A tryptophan on a β-strand, with a leucine, a valine and a loop proline nearby, marks a largely nonpolar site on the target, chorismate-pyruvate lyase from Streptomyces. The binder is a helical miniprotein of 69 residues. All structures and effects on binding described here are computed predictions, not measurements.

Target sequence: MPVRSLRAAAFGTEVFDITGGATLTERIADFASPLTRMLLSGDGLTTTALHALTGAAPRVRLLRADRIPAGRAGRPVPALLEIGEEQDVLARHSALTGPGGRWLSVNQVVARDDLLPGIRPLLADGRLPIGAALHAAGTGHRRTVLDVGRRRWPSGEPACYKTYLLWHGDRPLVLVNELFHPSLVSP

Starting design: MEEALKLLDKAEKSGKLDEEFAEEMKKVLKKSDSEDAKEYVLTKLWIYGSFVDGGLTEEDVKKFRKALK

A model of the two together, with the target as the first chain:
């Protein structure tokens, strides 16, 4: 039986569920702030955008890293990454921090390591953002935004998120969810 | 702070948190009462509740938020 480890309200299917009714364009337009709309619509490096917003390159703070079956990483993960439920993935949670240790985002990364065996040490190191780690490994970085929306920041305030897929050629490699601090990015 | 430590003990004893995780969180809180330490602990608890079957519920996380204010 597939594990239903995440509740929709808490973390849930919204994080990696791309089968919603409204289009991506419609969901982005629902955000009032032009800055938020630009950030959520972009398929470029988030660290570059956060650098521009804060004046300094963000630092990565590793929060948790696990090697777990894909089915345990989230219900839609096996289908989105085109792998079996029992195939292991690297699951990483991190924060990006700015000047004074300010928290900018909390990020969830789920990565295959069967297409790019060198990625495991880079992700486990925890000092590189996922985009920089993939660049260092010499892979392409095509990105597809899958979902945008609202979720609560861990301290309880409304926040916005973006979910996207990173490709290795035509094969999906990494799922990323980025939840932005509401004091930085208006939800 | 002491309420958050009691909540960690209760959650560990009830099986919602494993012993090693609960001790790690208690060490962080005992070492510092800074906003960074509280943010770190809340974020880790939120992650734990999201990925561990039979773990913390959203209501449990709300109790921790209140205790760590």
């Amino acid at each position: 039986m597939p594990v239903r480890s995440l509740r929709a309200a808490a973390f849930g299917t919204e994080v990696f569920d791309i089968t919603g009714g409204a289009t991506l364009t419609e969901r982005i337009a629902d955000f009032a702030s032009p800055l938020t709309r630009m950030l959520l619509s972009g398929d470029g490096l988030t660290t570059t955008a956060l650098h521009a917003l804060t004046g300094a390159a963000p630092r990565v703070r590793l929060l948790r890293a696990d090697r777990i079956p894909a089915g345990r990483a989230g219900r839609p993960v096996p289908a989105l990454l085109e792998i079996g439920e029992e195939q292991d993935v690297l699951a990483r949670h991190s924060a990006l921090t700015g000047p004074g240790g300010r928290w900018l985002s909390v990020n969830q990364v789920v990565a295959r390591d069967d297409l790019l065996p060198g990625i495991r040490p880079l992700l486990a190191d925890g000092r590189l953002p996922i985009g920089a780690a993939l660049h260092a490994a010499g892979t392409g970085h095509r990105r597809t935004v899958l979902d945008v929306g609202r979720r609560r920041w861990p301290s309880g305030e409304p926040a916005c998120y973006k979910t996207y897929l990173l490709w290795h050629g035509d094969r999906p490699l990494v799922l990323v969810n980025e939840l932005f601090h509401p004091s930085l990015v208006s939800p | 702070m002491e309420e958050a430590l009691k909540l960690l003990d209760k959650a560990e004893k009830s099986g919602k948190l494993d012993e090693e995780f609960a001790e790690e969180m208690k060490k962080v809180l005992k070492k510092s009462d800074s906003e960074d330490a509280k943010e770190y602990v809340l974020t880790k608890l939120w992650i734990y509740g999201s990925f561990v079957d039979g773990g913390l519920t959203e209501e449990d996380v709300k109790k921790f938020r209140k205790a760590l204010k």

The starting design, which is the first running best, docks mainly through its third helix. Binder D36 forms a salt bridge with target R61 and a hydrogen bond to that tryptophan, W103. From the fourth helix, binder R65 hydrogen-bonds to the backbone of target P154.

The first variant, E39M/F51Q, is a comparable predicted binder. In the starting design, binder E39 lies against target W103 and hydrogen-bonds to W153, while binder F51, in a loop, touches target A73 and H93. The variant cannot be placed reliably, so this tolerance goes unexplained. Neither replacement is kept.

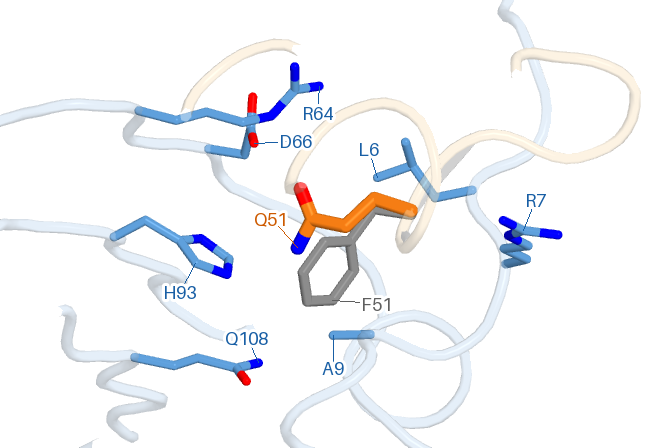
Binder F51Q, with the old side chain gray and the new one orange, near target R64, D66 and H93 in blue. Here and below, any dashes link polar atoms that lie close in one sampled model; the text counts only contacts that most of the models share.

T43F gives a poorer predicted binder. This third-helix threonine nestles among target W103, V106 and P154. A phenyl ring may be too bulky for that space, although the variant's pose is uncertain.

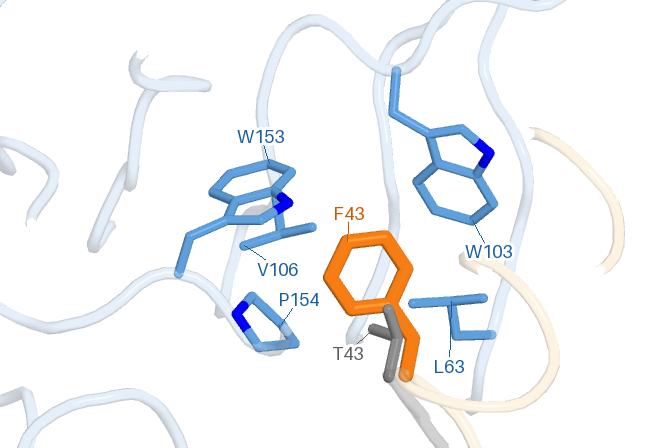
Binder T43F with target W103, V106 and P154.

With K44Y, the design is also a poorer predicted binder. The lysine rests on target L63 and hydrogen-bonds to its backbone. No dependable pose emerges, but a rigid tyrosine would probably struggle to reproduce a bond made by a long, flexible side chain.

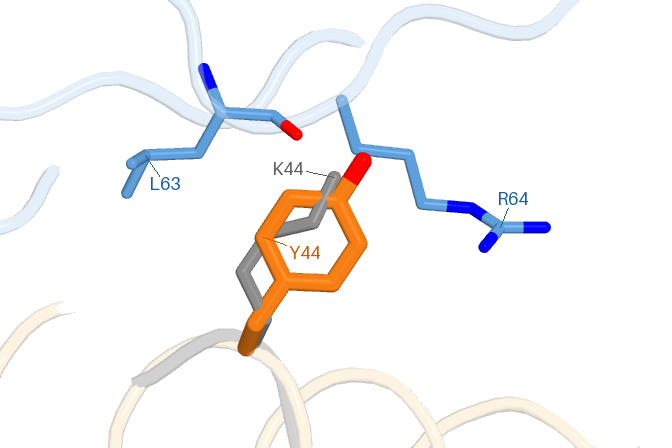
Binder K44Y, overlaid on the earlier pose, with target L63 and R64.

E39R/F51L makes a poorer predicted binder. One replacement reverses the charge beside target W153, and the other removes an aromatic ring beside target H93. Either could be responsible, and the docking is too uncertain to tell.

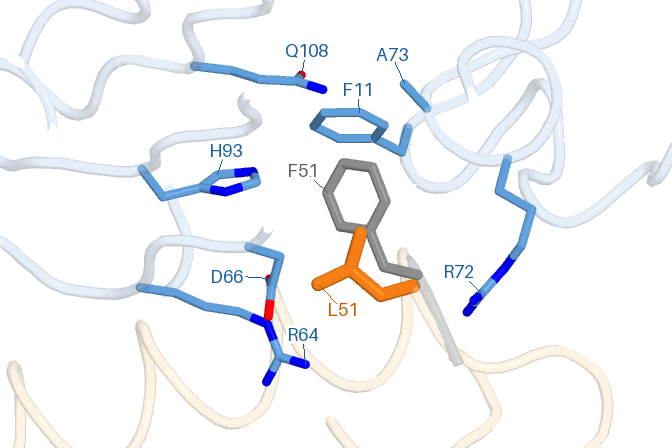
Binder F51L, overlaid on the earlier pose, with target R64, A73 and H93.

The Y40Q variant is a poorer predicted binder. Binder Y40 spreads its ring over target R61 and L63. Glutamine offers less nonpolar surface, a plausible cause, though its own placement is unresolved.

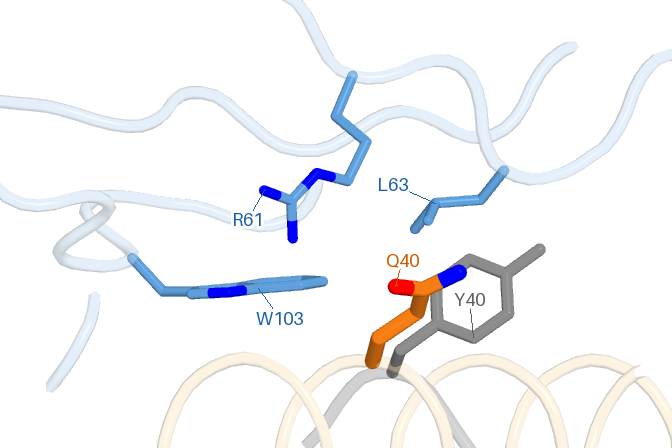
Binder Y40Q with target R61, L63 and W103.

F51K yields a predicted binder about as good as the running best and is not kept. Lysine gives up the ring's contacts with target A73 and H93 and finds no lasting partner. The binder shifts, however, and its E39 gains packing against target W153, which may compensate.

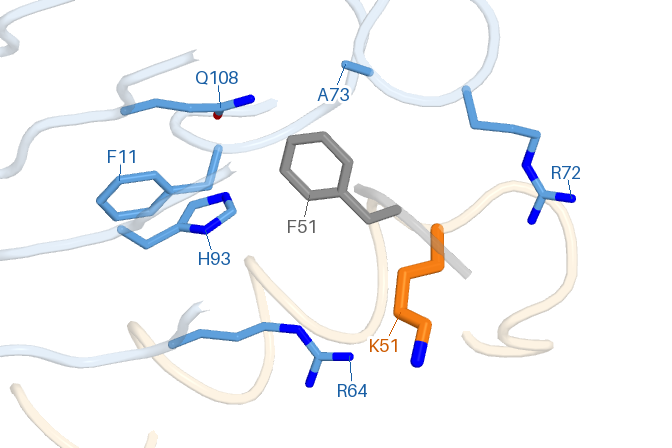
Binder F51K with target R72, A73 and H93.

Shortening a side chain with E39D produces a poorer predicted binder. Aspartate keeps the charge but may not reach target W103 and W153. The pose is unreliable, and because methionine is tolerated here alongside F51Q, reach seems a likelier explanation than the hydrogen bond alone.

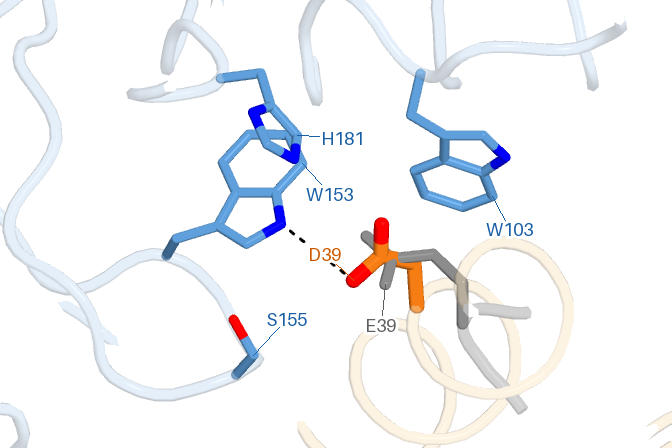
Binder E39D with target W103, W153 and S155.

G49L is a better predicted binder and becomes the running best. Neither residue at this third-helix position holds a contact with the target. Elsewhere, binder Y40 gains target W103, binder W46 gains target A9, and binder T43 trades target V106 for F11. Leucine favors a helix much more than glycine does, so it may act by steadying the segment that carries these side chains.

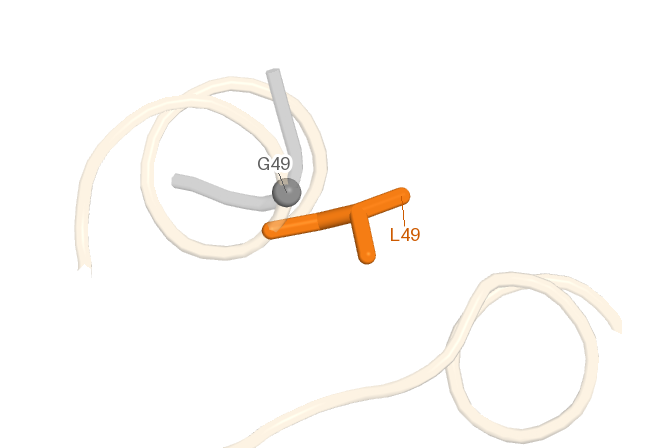
Binder G49L, with no target residue near enough to be drawn.

On this background, W46S/R65F is a poorer predicted binder. Binder W46 had lain against target A9 and P154 and bonded to the proline's backbone, whereas serine only grazes target A10 and F11. Binder R65 had rested on target S155 and G156, whereas phenylalanine merely brushes P154. Both replacements give up packing on the target's loops, and their effects cannot be separated.

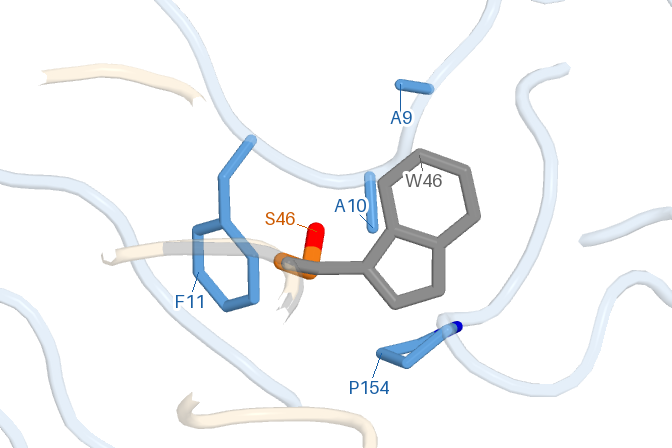
Binder W46S with target A9, A10, F11 and P154.

S50N results in a poorer predicted binder. The serine, late in the third helix, touches target F11 and hydrogen-bonds to its backbone. The longer asparagine meets target A9 instead. As the pose shifts, binder W46 loses both A9 and its bond to target P154, so the cost may lie in these lost backbone hydrogen bonds.

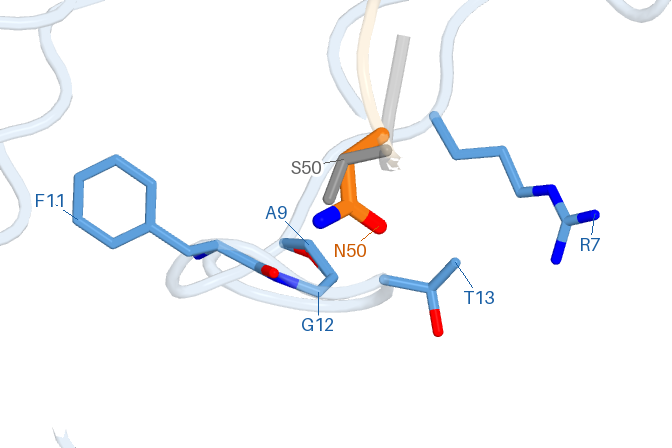
Binder S50N with target A9, F11 and G12.

K44M/I47S is a far poorer predicted binder. Methionine cannot donate the lysine's hydrogen bond to target L63. Serine lacks the nonpolar bulk with which binder I47 covers target F11, L63, R64 and H93. Both losses could loosen the helix from the target's strands, but there is no trustworthy pose to confirm it.

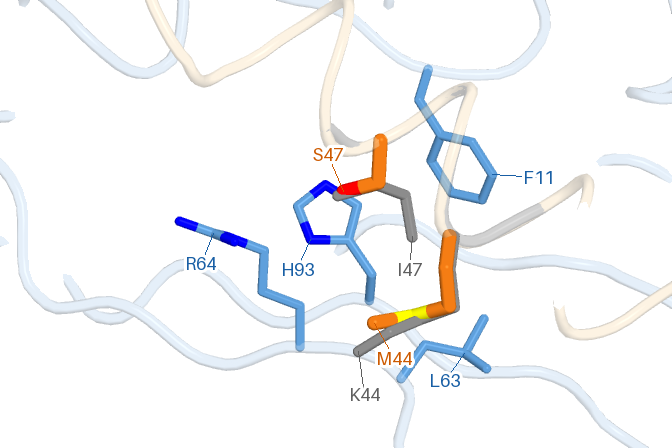
Binder K44M/I47S, overlaid on the earlier pose, with target F11, L63, R64 and H93.

The pair T43V/S50N gives a poorer predicted binder. Valine keeps the threonine's contacts with target W103 and P154 and exchanges F11 for V106, while asparagine again lacks the bond to target F11. The binder moves, its I47 leaves target F11, and its W46 suffers the same losses as with S50N alone, so valine's share is unclear.

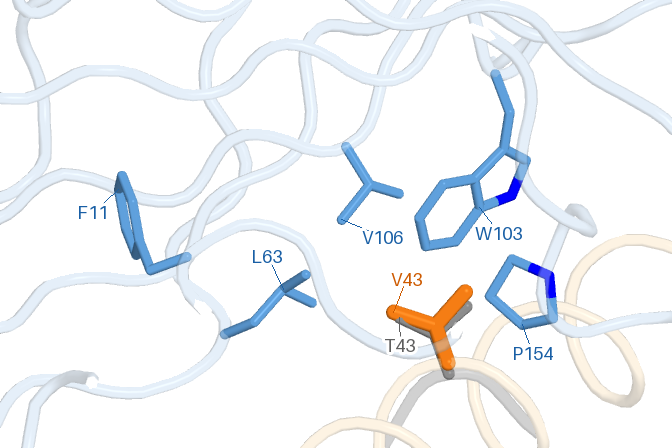
Binder T43V with target F11, W103, V106 and P154.

G55K/V61M makes a better predicted binder, and both replacements join the running best. Binder position 55, in a loop, has no stable target contact before or after. In the fourth helix, methionine just reaches target P154. The pose shifts, returning binder T43 from target F11 to V106, while binder W46 loses target A9 and its bond to P154. These contacts do not explain the gain, and neither replacement can take sole credit.

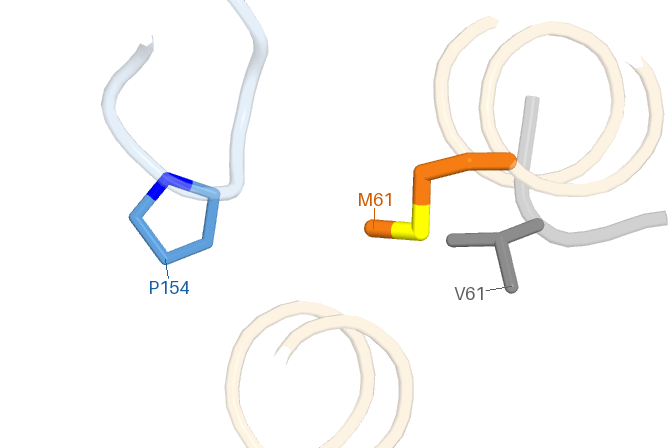
Binder V61M with target P154.

With S50A/F51W comes a poorer predicted binder. Binder S50 now only skims target S5, and alanine likewise makes glancing contacts. Tryptophan keeps the phenylalanine's partners I68 and H93 on the target, loses A10 and adds T13, A73 and Q108. A broader footprint evidently need not improve the prediction, and the cause of the decline is unclear.

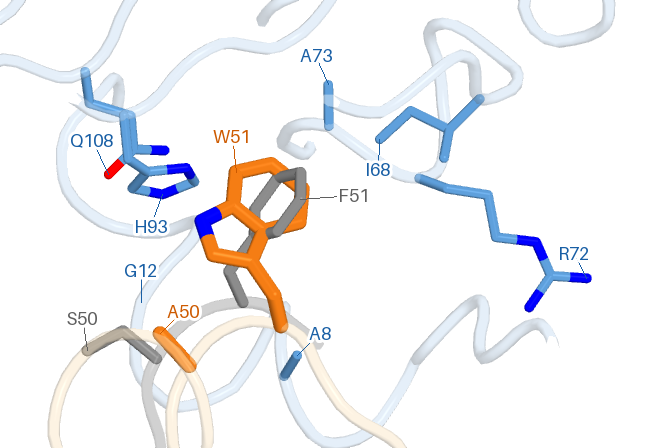
Binder S50A/F51W with target G12, I68, A73, H93 and Q108.

I47A is a far poorer predicted binder. Isoleucine spans target L63 and H93, but alanine reaches only H93. Binder T43 also loses target V106, although binder W46 gains target Q108. Trimming the side chain probably leaves a gap between helix and strands, in keeping with the result for K44M/I47S.

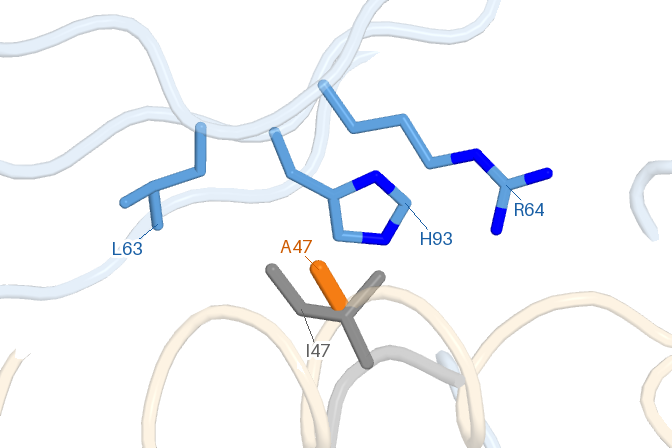
Binder I47A with target L63, R64 and H93.

T43V on its own yields a far poorer predicted binder. Valine is close to threonine in size, with a methyl in place of the hydroxyl, yet it trades target V106 for L63 as the pose shifts. New contacts with target A9 and F11 do not make up the difference. Considered with T43F, this suggests a position sensitive to both size and polarity, although no hydrogen bond from the threonine to the target is seen.

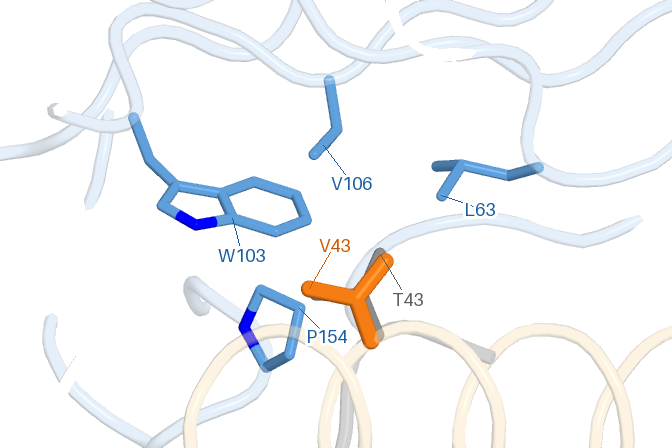
Binder T43V with target L63, W103, V106 and P154.

S50N/M61L is an essentially equivalent predicted binder and is not carried forward. Asparagine settles against target G12, and leucine brushes target P154 as methionine did. In this running best, binder S50 has no bond to target F11 to lose, which may be why asparagine is now tolerated, though M61L could also offset a cost.

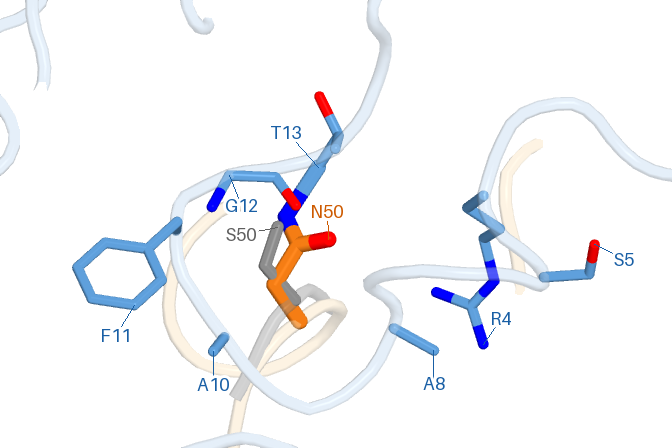
Binder S50N with target S5, F11 and G12.

G54S gives a better predicted binder and is kept. Neither glycine nor serine engages the target steadily, but nearby in the same loop, binder V52 gains a backbone-to-backbone hydrogen bond with target R72, and binder F51 meets target R64. Binder L42 also reaches target P154. Serine is less flexible than glycine and may favor a loop shape that fits the target.

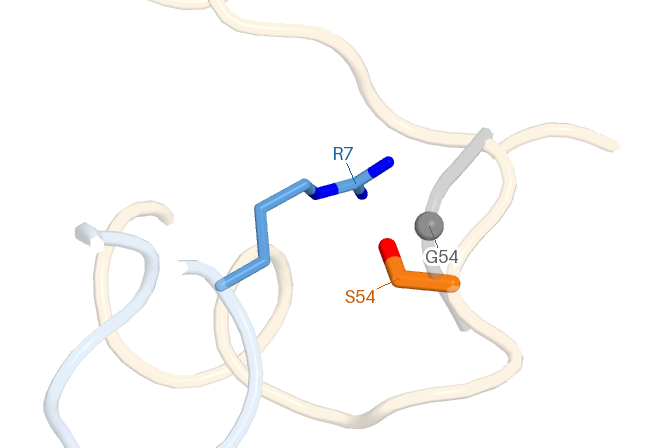
Binder G54S with target R7.

The best design overall is G49L/G54S/G55K/V61M, a far better predicted binder than the start, with a confidently modelled interface.

Final design: MEEALKLLDKAEKSGKLDEEFAEEMKKVLKKSDSEDAKEYVLTKLWIYLSFVDSKLTEEDMKKFRKALK

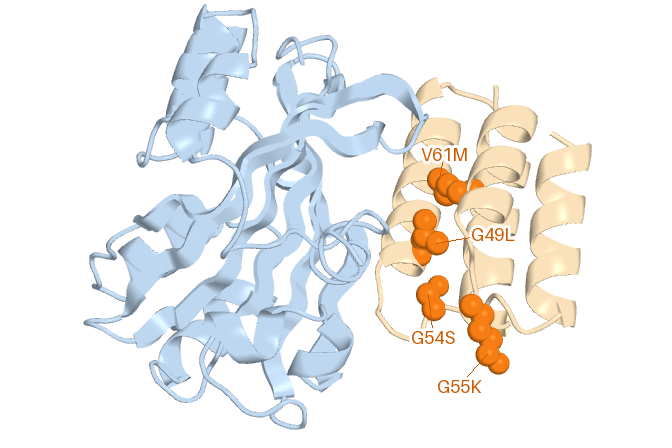
The final complex, with the target pale blue, the binder pale orange and the side chains that differ from the start as orange spheres.

The predictions favor a helix fitted closely to the target's strands, with threonine at binder position 43 among target W103, V106 and P154, and a sizeable nonpolar side chain, here isoleucine, at 47 across target L63 and H93. Around these they favor an aromatic ring at binder position 40, a hydrogen-bonding lysine at 44 and glutamate over aspartate at 39. Binder W46 and R65 cover the target's loops, though they are tested only together, and binder D36 supplies an untested salt bridge. In the final model, binder V52 and D53 hold target R72 through a backbone bond and a salt bridge, while binder position 51 appears more permissive.

Away from the central contacts, the predictions favor leucine over glycine at binder position 49, serine over glycine at 54, and K55 together with M61. They disfavor a small residue at 47, phenylalanine or valine at 43, and asparagine at 50 when serine there bonds to the target's backbone.